# Reshaping a nanobody against a Ferrimonas nickel transport protein

The surface this nanobody covered on a nickel transport protein from Ferrimonas was a stretch of beta strands and their adjoining loops, where charged and polar side chains mingled with hydrophobic ones. Every structure and outcome described here was computed, not measured.

The target sequence: MITLKRFTVLASLALFSASALAHFPIMECWQSNDKVQCQAGWTDGGPAQNYPVTLYDYDDNQLAEQMTDAKSMVQFDKPDSDYYLLYDPSHETTIEVDGADVMLR

The starting nanobody: QVQLQESGGGLVQAGGSLRLSCAASGSLFGIFYMGWYRQAPGKQRELVAAIYGLGFTDYANSVKGRFTISRDNAANTVYLQMNSLKPEDTAVYYCNVSDVDVDGDTHDYWGQGTQVTVSS

Backbone model:
């Protein structure tokens, strides 16, 4: 009985601390005229520098690939087709941004 | 068009503190980067600290734990709190602001620089 209560309190504190240890890739994209630009990094901080971001059409054909720059930015010409962007720096968690969700800037 | 107003530099004793400010004004549309760089005589300009549009930060190893970058988004102002200053922190400090305009073009703006001198 006592051991379970102590474990429950520790588990609650661990869950709170676990959110602070989250290390997920993040990327946000926007478009300006006929360009699409993204900035990428991680939820626990840190920019993504020199990481590939890949542009696909809806048939999963790779249209382009660009490396994030020193300010964690990447830019593409916006395709005429529907498209999505892929950012997969860890090979464990993939960020996919659908072109339909890319807001005008 | 775009103007950067730097302030907060000066002369300070080793172990002291300074707070740098850089206020950006003018036609700014999509600021995605605000940073502080420094250049000592005879050396290359180096990154000190940066804050990105998504809110994450980056620091030079030599300043981690001593310097803190922050921003006031409403004022388009970036700050550098510099604690536990050392003589090797002596340099001209430059503000850098990067913006994406409505046409999707990126622009880099640089301040005139503010001298920080740390005496031993």

Residues are numbered sequentially along each chain, without an antibody numbering scheme, and CDR1, CDR2 and CDR3 are the nanobody's binding loops. Each step was built on and compared with the current lead, the best design up to that point.

Step 1. Phe32Leu + Tyr52Glu replaced two binder rings. Phe32 in CDR1 lay against target Lys71 and Met73, its backbone hydrogen-bonded to Gln39, while Tyr52 in CDR2 touched target Gln39, Pro47 and Lys71 and hydrogen-bonded to Gln49. According to the prediction, the pair made the binder far worse at holding the target, and it was dropped. No reliable complex emerged. Lost ring surface or the new charge could have been responsible.

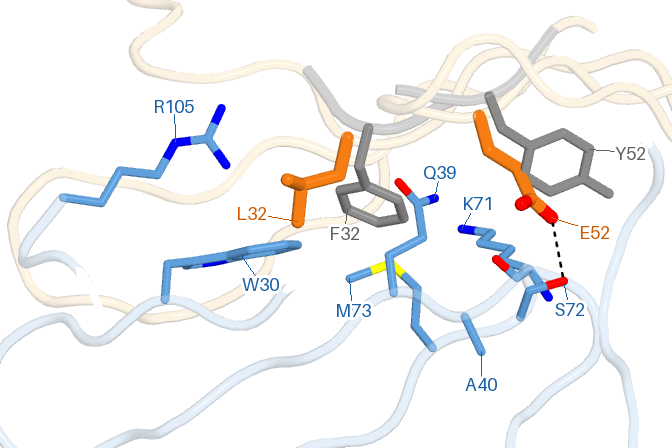
Phe32Leu + Tyr52Glu near target Gln39, Lys71 and Met73, with old side chains in gray, new ones in orange and target residues in blue. Only one of the repeated predictions is pictured each time, with dashes for its possible hydrogen bonds; a bond that most other predictions lack is treated as absent in the text.

Step 2. Gly30Ser + Tyr33Leu altered CDR1, where the glycine's backbone hydrogen-bonded to target Arg105 and the tyrosine rested on target Lys71. In this binder, the swaps reduced predicted binding and were not kept. The serine bonded to Arg105 and the leucine still met Lys71, but binder Tyr52 lost touch with Lys71 and binder Phe56 with target Pro47. New CDR2 contacts with target Gly46 apparently did not compensate.

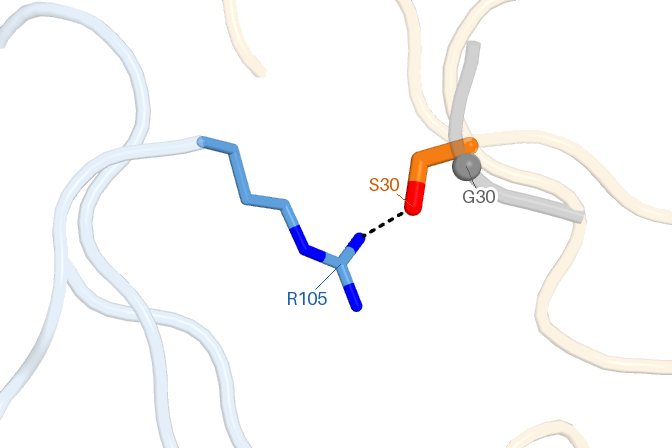
Gly30Ser beside target Arg105.

Step 3. Phe32Pro alone replaced the binder ring lying on target Lys71 and Met73. There was reason to expect much weaker binding, so the lead stood. The variant could not be placed with confidence. Proline lacks an amide hydrogen and restricts the backbone, so it may have disrupted the bond to target Gln39 as well as giving up the aromatic packing.

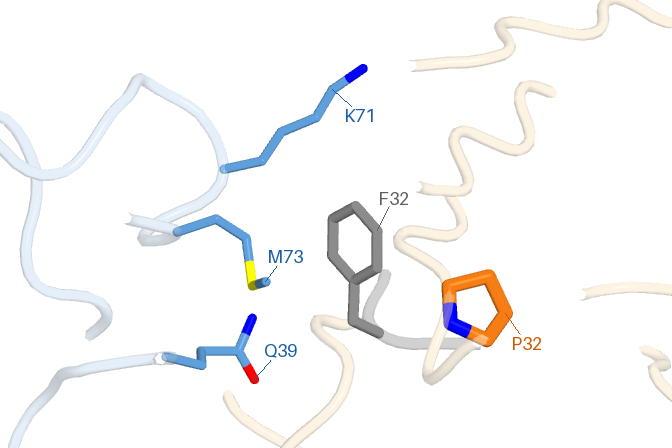
Phe32Pro with target Gln39, Lys71 and Met73.

Step 4. Leu54Ser + Ser98Gln changed a CDR2 leucine that touched target Glu28 and Gln39, and a CDR3 serine that hydrogen-bonded to target Lys71. When the swaps were introduced, the modelled complex was weaker, and they were set aside. Its geometry was uncertain. Serine may have offered too little packing surface, or glutamine may have been too long to meet the lysine.

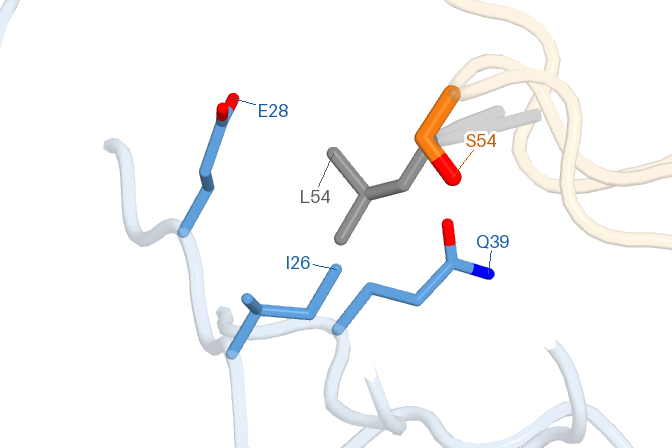
Leu54Ser laid onto the earlier design's pose, near target Ile26, Glu28 and Gln39.

Step 5. Asp58His + Gly104Gln replaced a CDR2 aspartate resting on target Pro47 and a CDR3 glycine whose backbone bonded to target Gln37. The prediction had this binder holding the target less well, so neither swap stayed. The histidine touched target Gly46 and Pro47, and the glutamine kept the backbone bond while reaching target Ser32, Lys35 and Gln37. Binder Phe56 lost its contact with Pro47, which may have outweighed the gains.

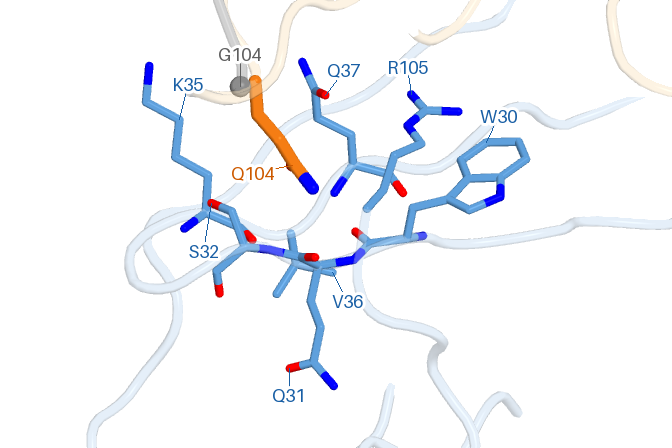
Gly104Gln among target Ser32, Lys35 and Gln37.

Step 6. Phe32Tyr added a hydroxyl to the CDR1 ring that sat against target Lys71 and Met73. In this binder, the swap boosted predicted binding, and the variant became the current lead. Tyrosine kept the same packing and the backbone bond to target Gln39. Binder Thr57 gained a backbone bond to target Gly46, while binder Phe29 and Leu54 stopped packing against target Arg105 and Gln39, respectively. These contacts did not clearly explain the gain.

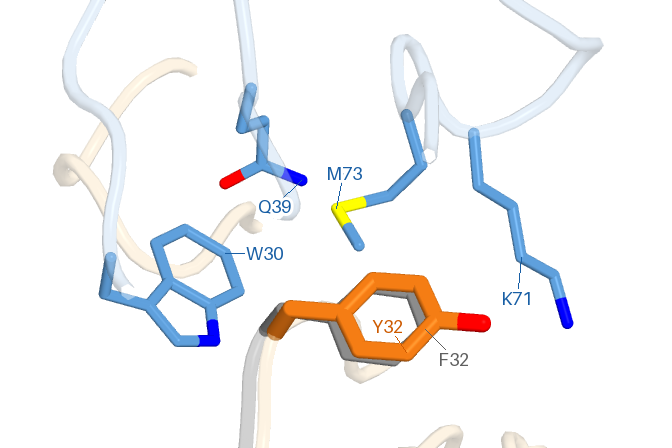
Phe32Tyr with target Trp30, Gln39, Lys71 and Met73.

Step 7. Tyr32Trp + Leu54Phe enlarged two binder residues, the first lying on target Lys71 and Met73 and the second on target Glu28. The calculation gave reason to expect weaker binding, and the pair was discarded. Tryptophan kept Met73 but traded Lys71 for target Trp30, while phenylalanine spread across target Ile26, Glu28 and Gln39. Covering the lysine may have mattered more than adding contact elsewhere.

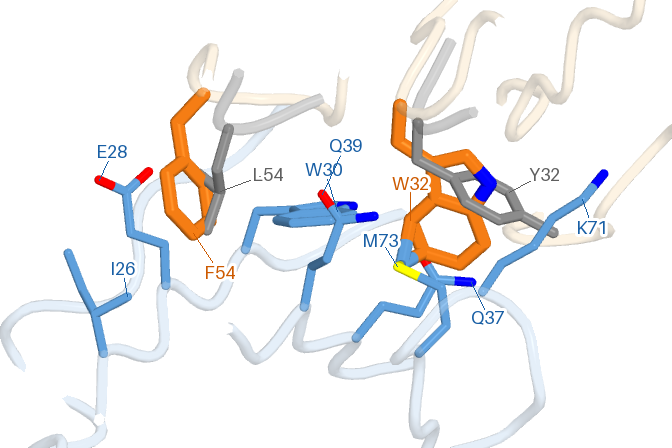
Tyr32Trp + Leu54Phe near target Glu28, Trp30, Lys71 and Met73.

Step 8. Tyr52Lys + Phe56Glu put charges in place of two CDR2 rings. The tyrosine had touched target Gln39, Pro47 and Lys71, and the phenylalanine target Ala40, Gly41, Gly46 and Pro47. With both introduced, the predicted complex was far weaker, and the lead was unchanged. No dependable arrangement was found. A patch of alanine, glycine and proline offers no countercharge and probably suited a flat ring better.

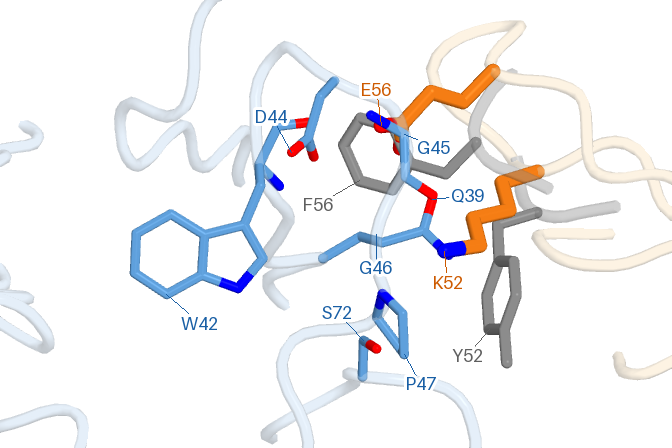
Tyr52Lys + Phe56Glu near target Gln39, Gly46 and Pro47.

Step 9. Tyr52Arg + Ser98Lys changed two binder neighbours of target Lys71, one packed against it and one hydrogen-bonded to it. According to the prediction, the binder's hold became much poorer, so both were rejected. The model settled on no convincing complex. Placing positive charges beside a lysine plausibly caused repulsion, though the two swaps could not be separated.

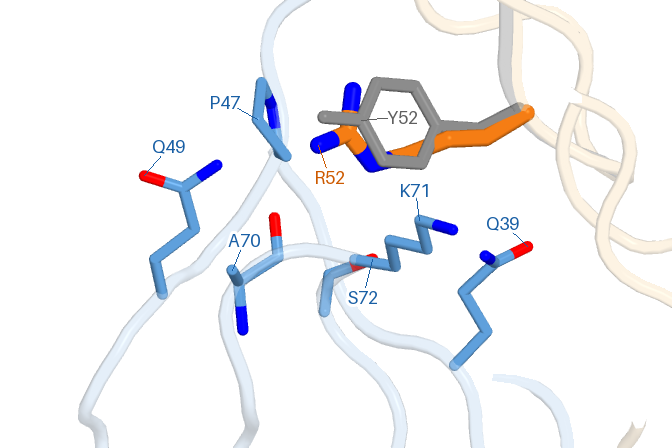
Tyr52Arg laid onto the earlier design's pose, near target Gln39, Pro47 and Lys71.

Step 10. Tyr33Glu + Phe56Val replaced the binder rings that met target Lys71 and the target patch around Gly41 and Pro47, respectively. The pair sharply reduced computed binding and was dropped. There was no trustworthy structure to inspect. Glutamate can pair with lysine but may cover its hydrocarbon stem poorly, and valine was perhaps too short to span the patch.

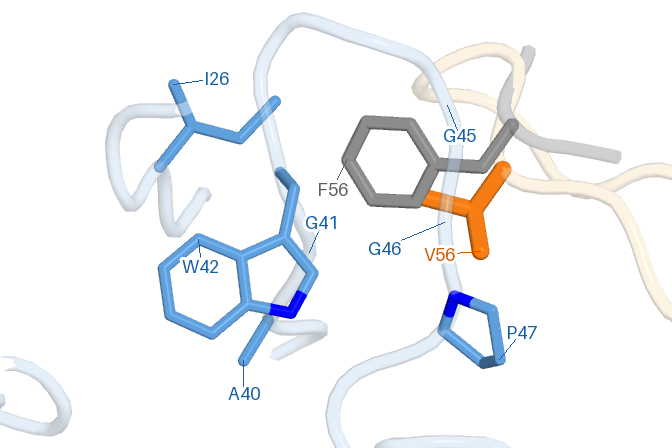
Phe56Val with target Ala40, Gly41, Gly46 and Pro47.

Step 11. Tyr52Ile put a branched hydrophobic side chain where the binder's tyrosine touched target Gln39, Pro47 and Lys71. Binding was expected to be about as strong as before, so the current lead stayed. Isoleucine reached only Gln39, which binder Tyr32 now also packed against, and binder Phe56 lost part of its patch. The ring at position 52 therefore seemed dispensable, at least with a nonpolar replacement.

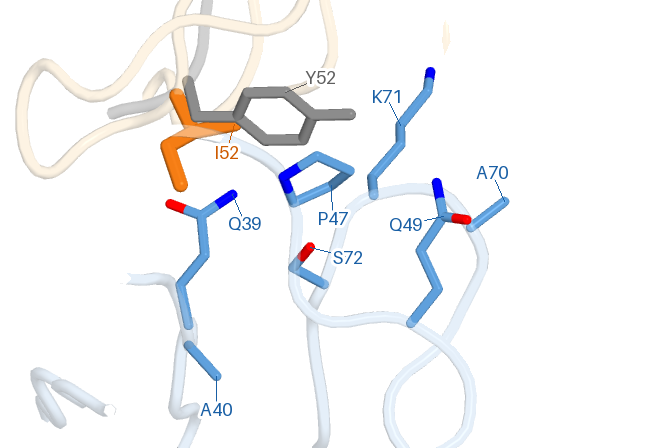
Tyr52Ile near target Gln39, Pro47 and Lys71.

Step 12. Gly30Met + Tyr32Gly shifted bulk within CDR1. The glycine had only grazed target Arg105, whereas the tyrosine lay on target Lys71 and Met73 with a backbone bond to Gln39. When both swaps were made, the modelled complex was much weaker, and the variant was abandoned. Its placement was unresolved. Losing the ring at 32 was a likely cause, in line with the leucine and proline variants there.

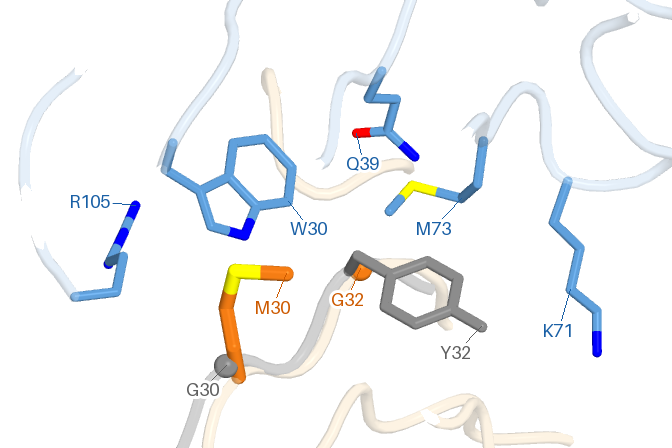
Gly30Met + Tyr32Gly with target Trp30, Lys71, Met73 and Arg105.

Step 13. Gly53Leu + Val100Leu changed a CDR2 glycine, backbone-bonded to target Gln39, and a CDR3 valine that touched target Gln37. The prediction made this binder better at holding the target, and it became the current lead. Binder Leu53 kept the bond and reached target Trp30. Binder Leu100 kept Gln37 and added packing and a backbone bond to target Arg105. Either leucine may have helped by filling unused space, as may new hydrogen bonds from binder Phe29 and Tyr52 to target Arg105 and Gln49, respectively.

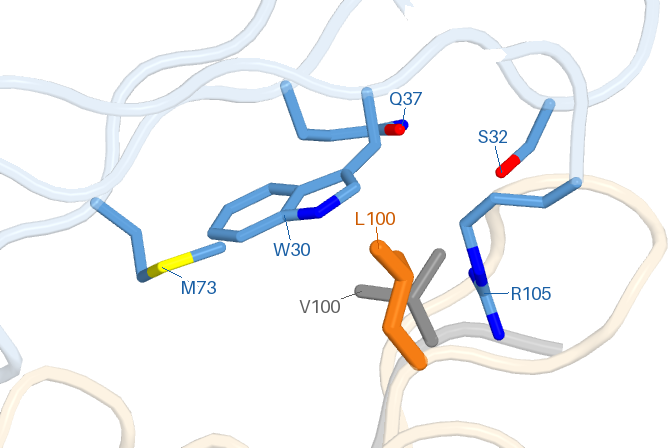
Val100Leu near target Trp30, Gln37 and Arg105.

Step 14. Ser98Gly + Asp105Asn altered two CDR3 residues, one hydrogen-bonded to target Lys71 and the other salt-bridged to target Lys35. In this binder, the swaps greatly reduced predicted binding and were not retained. Glycine made no lasting contact, and asparagine held Lys35 by a hydrogen bond only. Bonds to target Gln39, Gln49 and Arg105 were also lost elsewhere. A looser grip on the two lysines was the likely cost.

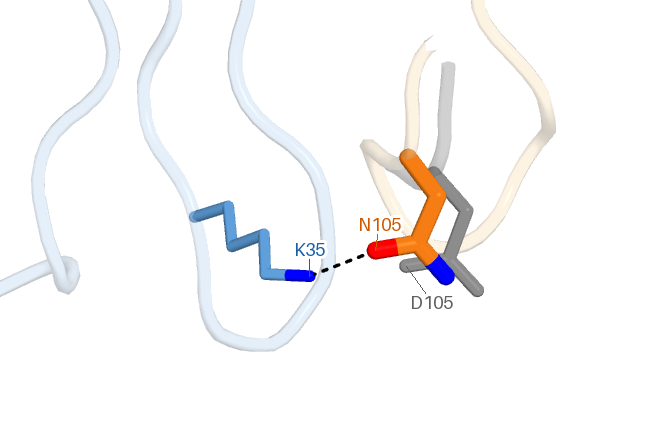
Asp105Asn beside target Lys35.

Step 15. Val102His + Asp108Ala replaced a CDR3 valine that brushed target Ser32 and Asn33, and a CDR3 aspartate salt-bridged to target Lys71. There was reason to expect far weaker binding, so the lead remained. No clear binding mode appeared. Removing the lysine's charge partner was the simplest explanation, although the histidine could have contributed.

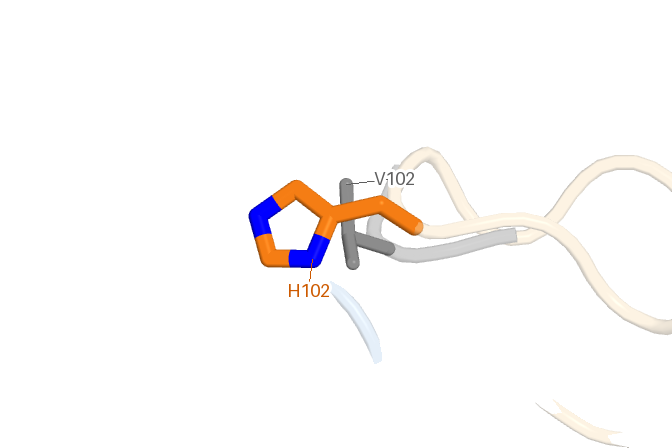
Val102His, with no target residue close enough to be drawn.

Step 16. Ser98Phe + Val102Thr changed the binder serine bonded to target Lys71 and the binder valine at the edge of target Ser32 and Asn33. Once they were introduced, the computed complex was far weaker, and both were dropped. The nanobody had no well-defined position. Phenylalanine cannot make the serine's side-chain hydrogen bond and may have crowded the lysine.

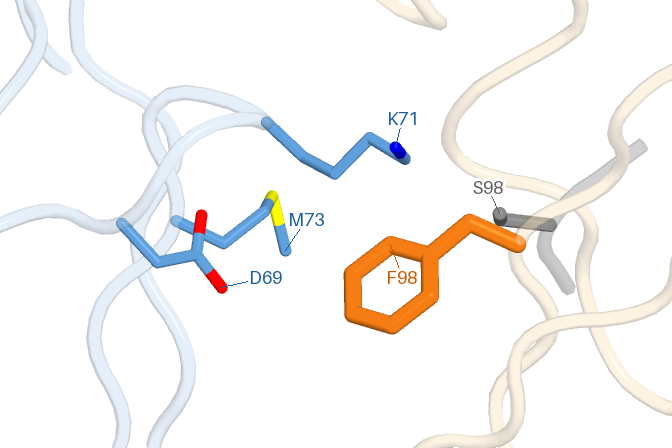
Ser98Phe near target Asp69, Lys71 and Met73.

Step 17. Gly30Met + Thr106Asp replaced the CDR1 glycine that skimmed target Arg105 and a CDR3 threonine with no consistent target contact. According to the prediction, the pair improved the binder's hold, giving a new lead. Methionine lay against target Trp30 and Arg105, while the aspartate found no regular partner. Binder Asp103 gained a backbone bond to target Lys35, and binder Phe29 traded its bond to Arg105 for packing. Methionine, this time with binder Tyr32 intact, was the more obvious contributor, but it was never tested alone.

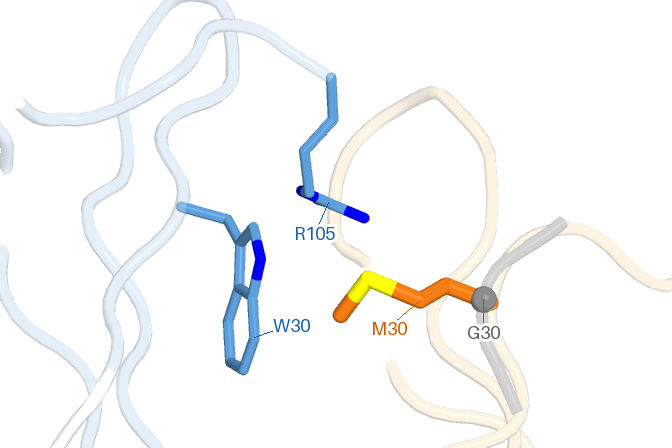
Gly30Met with target Trp30 and Arg105.

Step 18. Phe29Ser + Tyr52Leu replaced a CDR1 ring resting on target Arg105 and the CDR2 ring that touched target Gln39, Pro47, Lys71 and Ser72 and bonded to Gln49. Together the swaps boosted predicted binding, and both joined the current lead. Serine hydrogen-bonded to Arg105, and leucine touched only Gln39. Since isoleucine at 52 had been roughly neutral, a polar partner for the arginine may have supplied the gain, though neither swap was isolated.

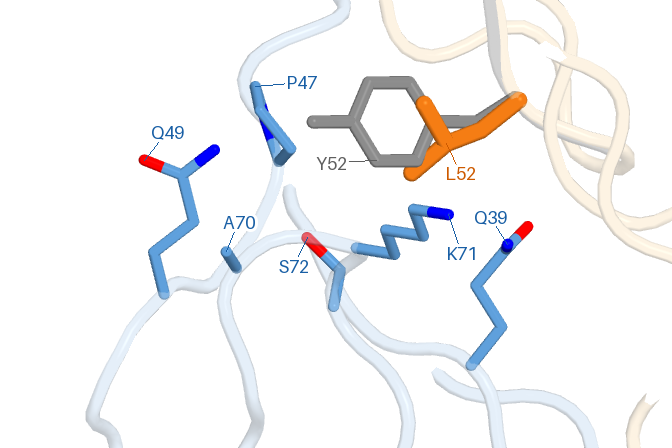
Tyr52Leu near target Gln39, Pro47, Gln49 and Lys71.

Step 19. Ser29Gly + Tyr33Leu changed the CDR1 serine bonded to target Arg105 and the CDR1 tyrosine lying on target Lys71. Binding was expected to be much weaker, and neither swap was carried forward. The prediction yielded no firm structure. Losing the serine's hydroxyl could have mattered, and every variant that replaced binder Tyr33 had fared worse, though always alongside another swap.

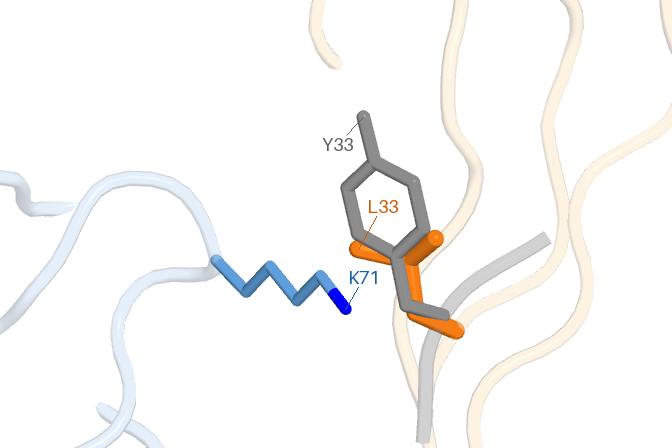
Tyr33Leu beside target Lys71.

The best design was the one from step 18, carrying Phe29Ser + Gly30Met + Phe32Tyr + Tyr52Leu + Gly53Leu + Val100Leu + Thr106Asp. It was predicted to bind far better than the starting nanobody, and its interface was modelled with confidence.

The final sequence: QVQLQESGGGLVQAGGSLRLSCAASGSLSMIYYMGWYRQAPGKQRELVAAILLLGFTDYANSVKGRFTISRDNAANTVYLQMNSLKPEDTAVYYCNVSDLDVDGDDHDYWGQGTQVTVSS

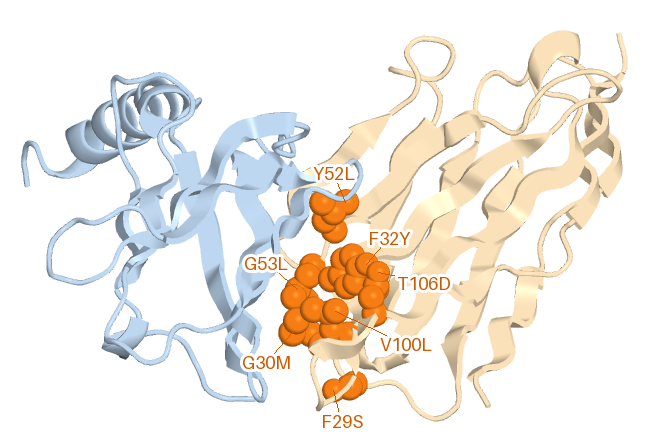
The whole final complex, with the target in pale blue, the binder in pale orange and the side chains that differ from the start as orange spheres.

The predictions favored a binder that surrounded target Lys71 with both rings and polar partners. Binder Tyr32 and Tyr33 packed against it, Asn96 and Ser98 supplied hydrogen bonds, and Asp108 supplied the opposite charge. The cleanest evidence came at binder position 32, where single swaps put tyrosine above phenylalanine and proline far below it. Most other preferences were inferred from paired swaps and were less certain.

Around that centre, the predictions favored hydrophobic side chains on the binder: Phe56 over the target's glycine-rich patch and Pro47, leucines at 52 and 54 against target Gln39, Met30 and Leu53 against target Trp30, and Leu100 against target Gln37. Polar contacts completed the site, with binder Ser29 bonding to target Arg105, binder Asp105 pairing with target Lys35, and the binder's backbone bonding to target Gln37 and Gln39.

The variants that the predictions disfavored suggested what to avoid in the binder: charges at 52 or 56, loss of the rings at 32, 33 or 56, replacement of the small hydroxyl side chain at 98, and neutral residues in place of the aspartates at 105 and 108. Extra bulk at 32, 54, 58 and 104 reached new target residues, yet the variants carrying it were predicted to bind less well.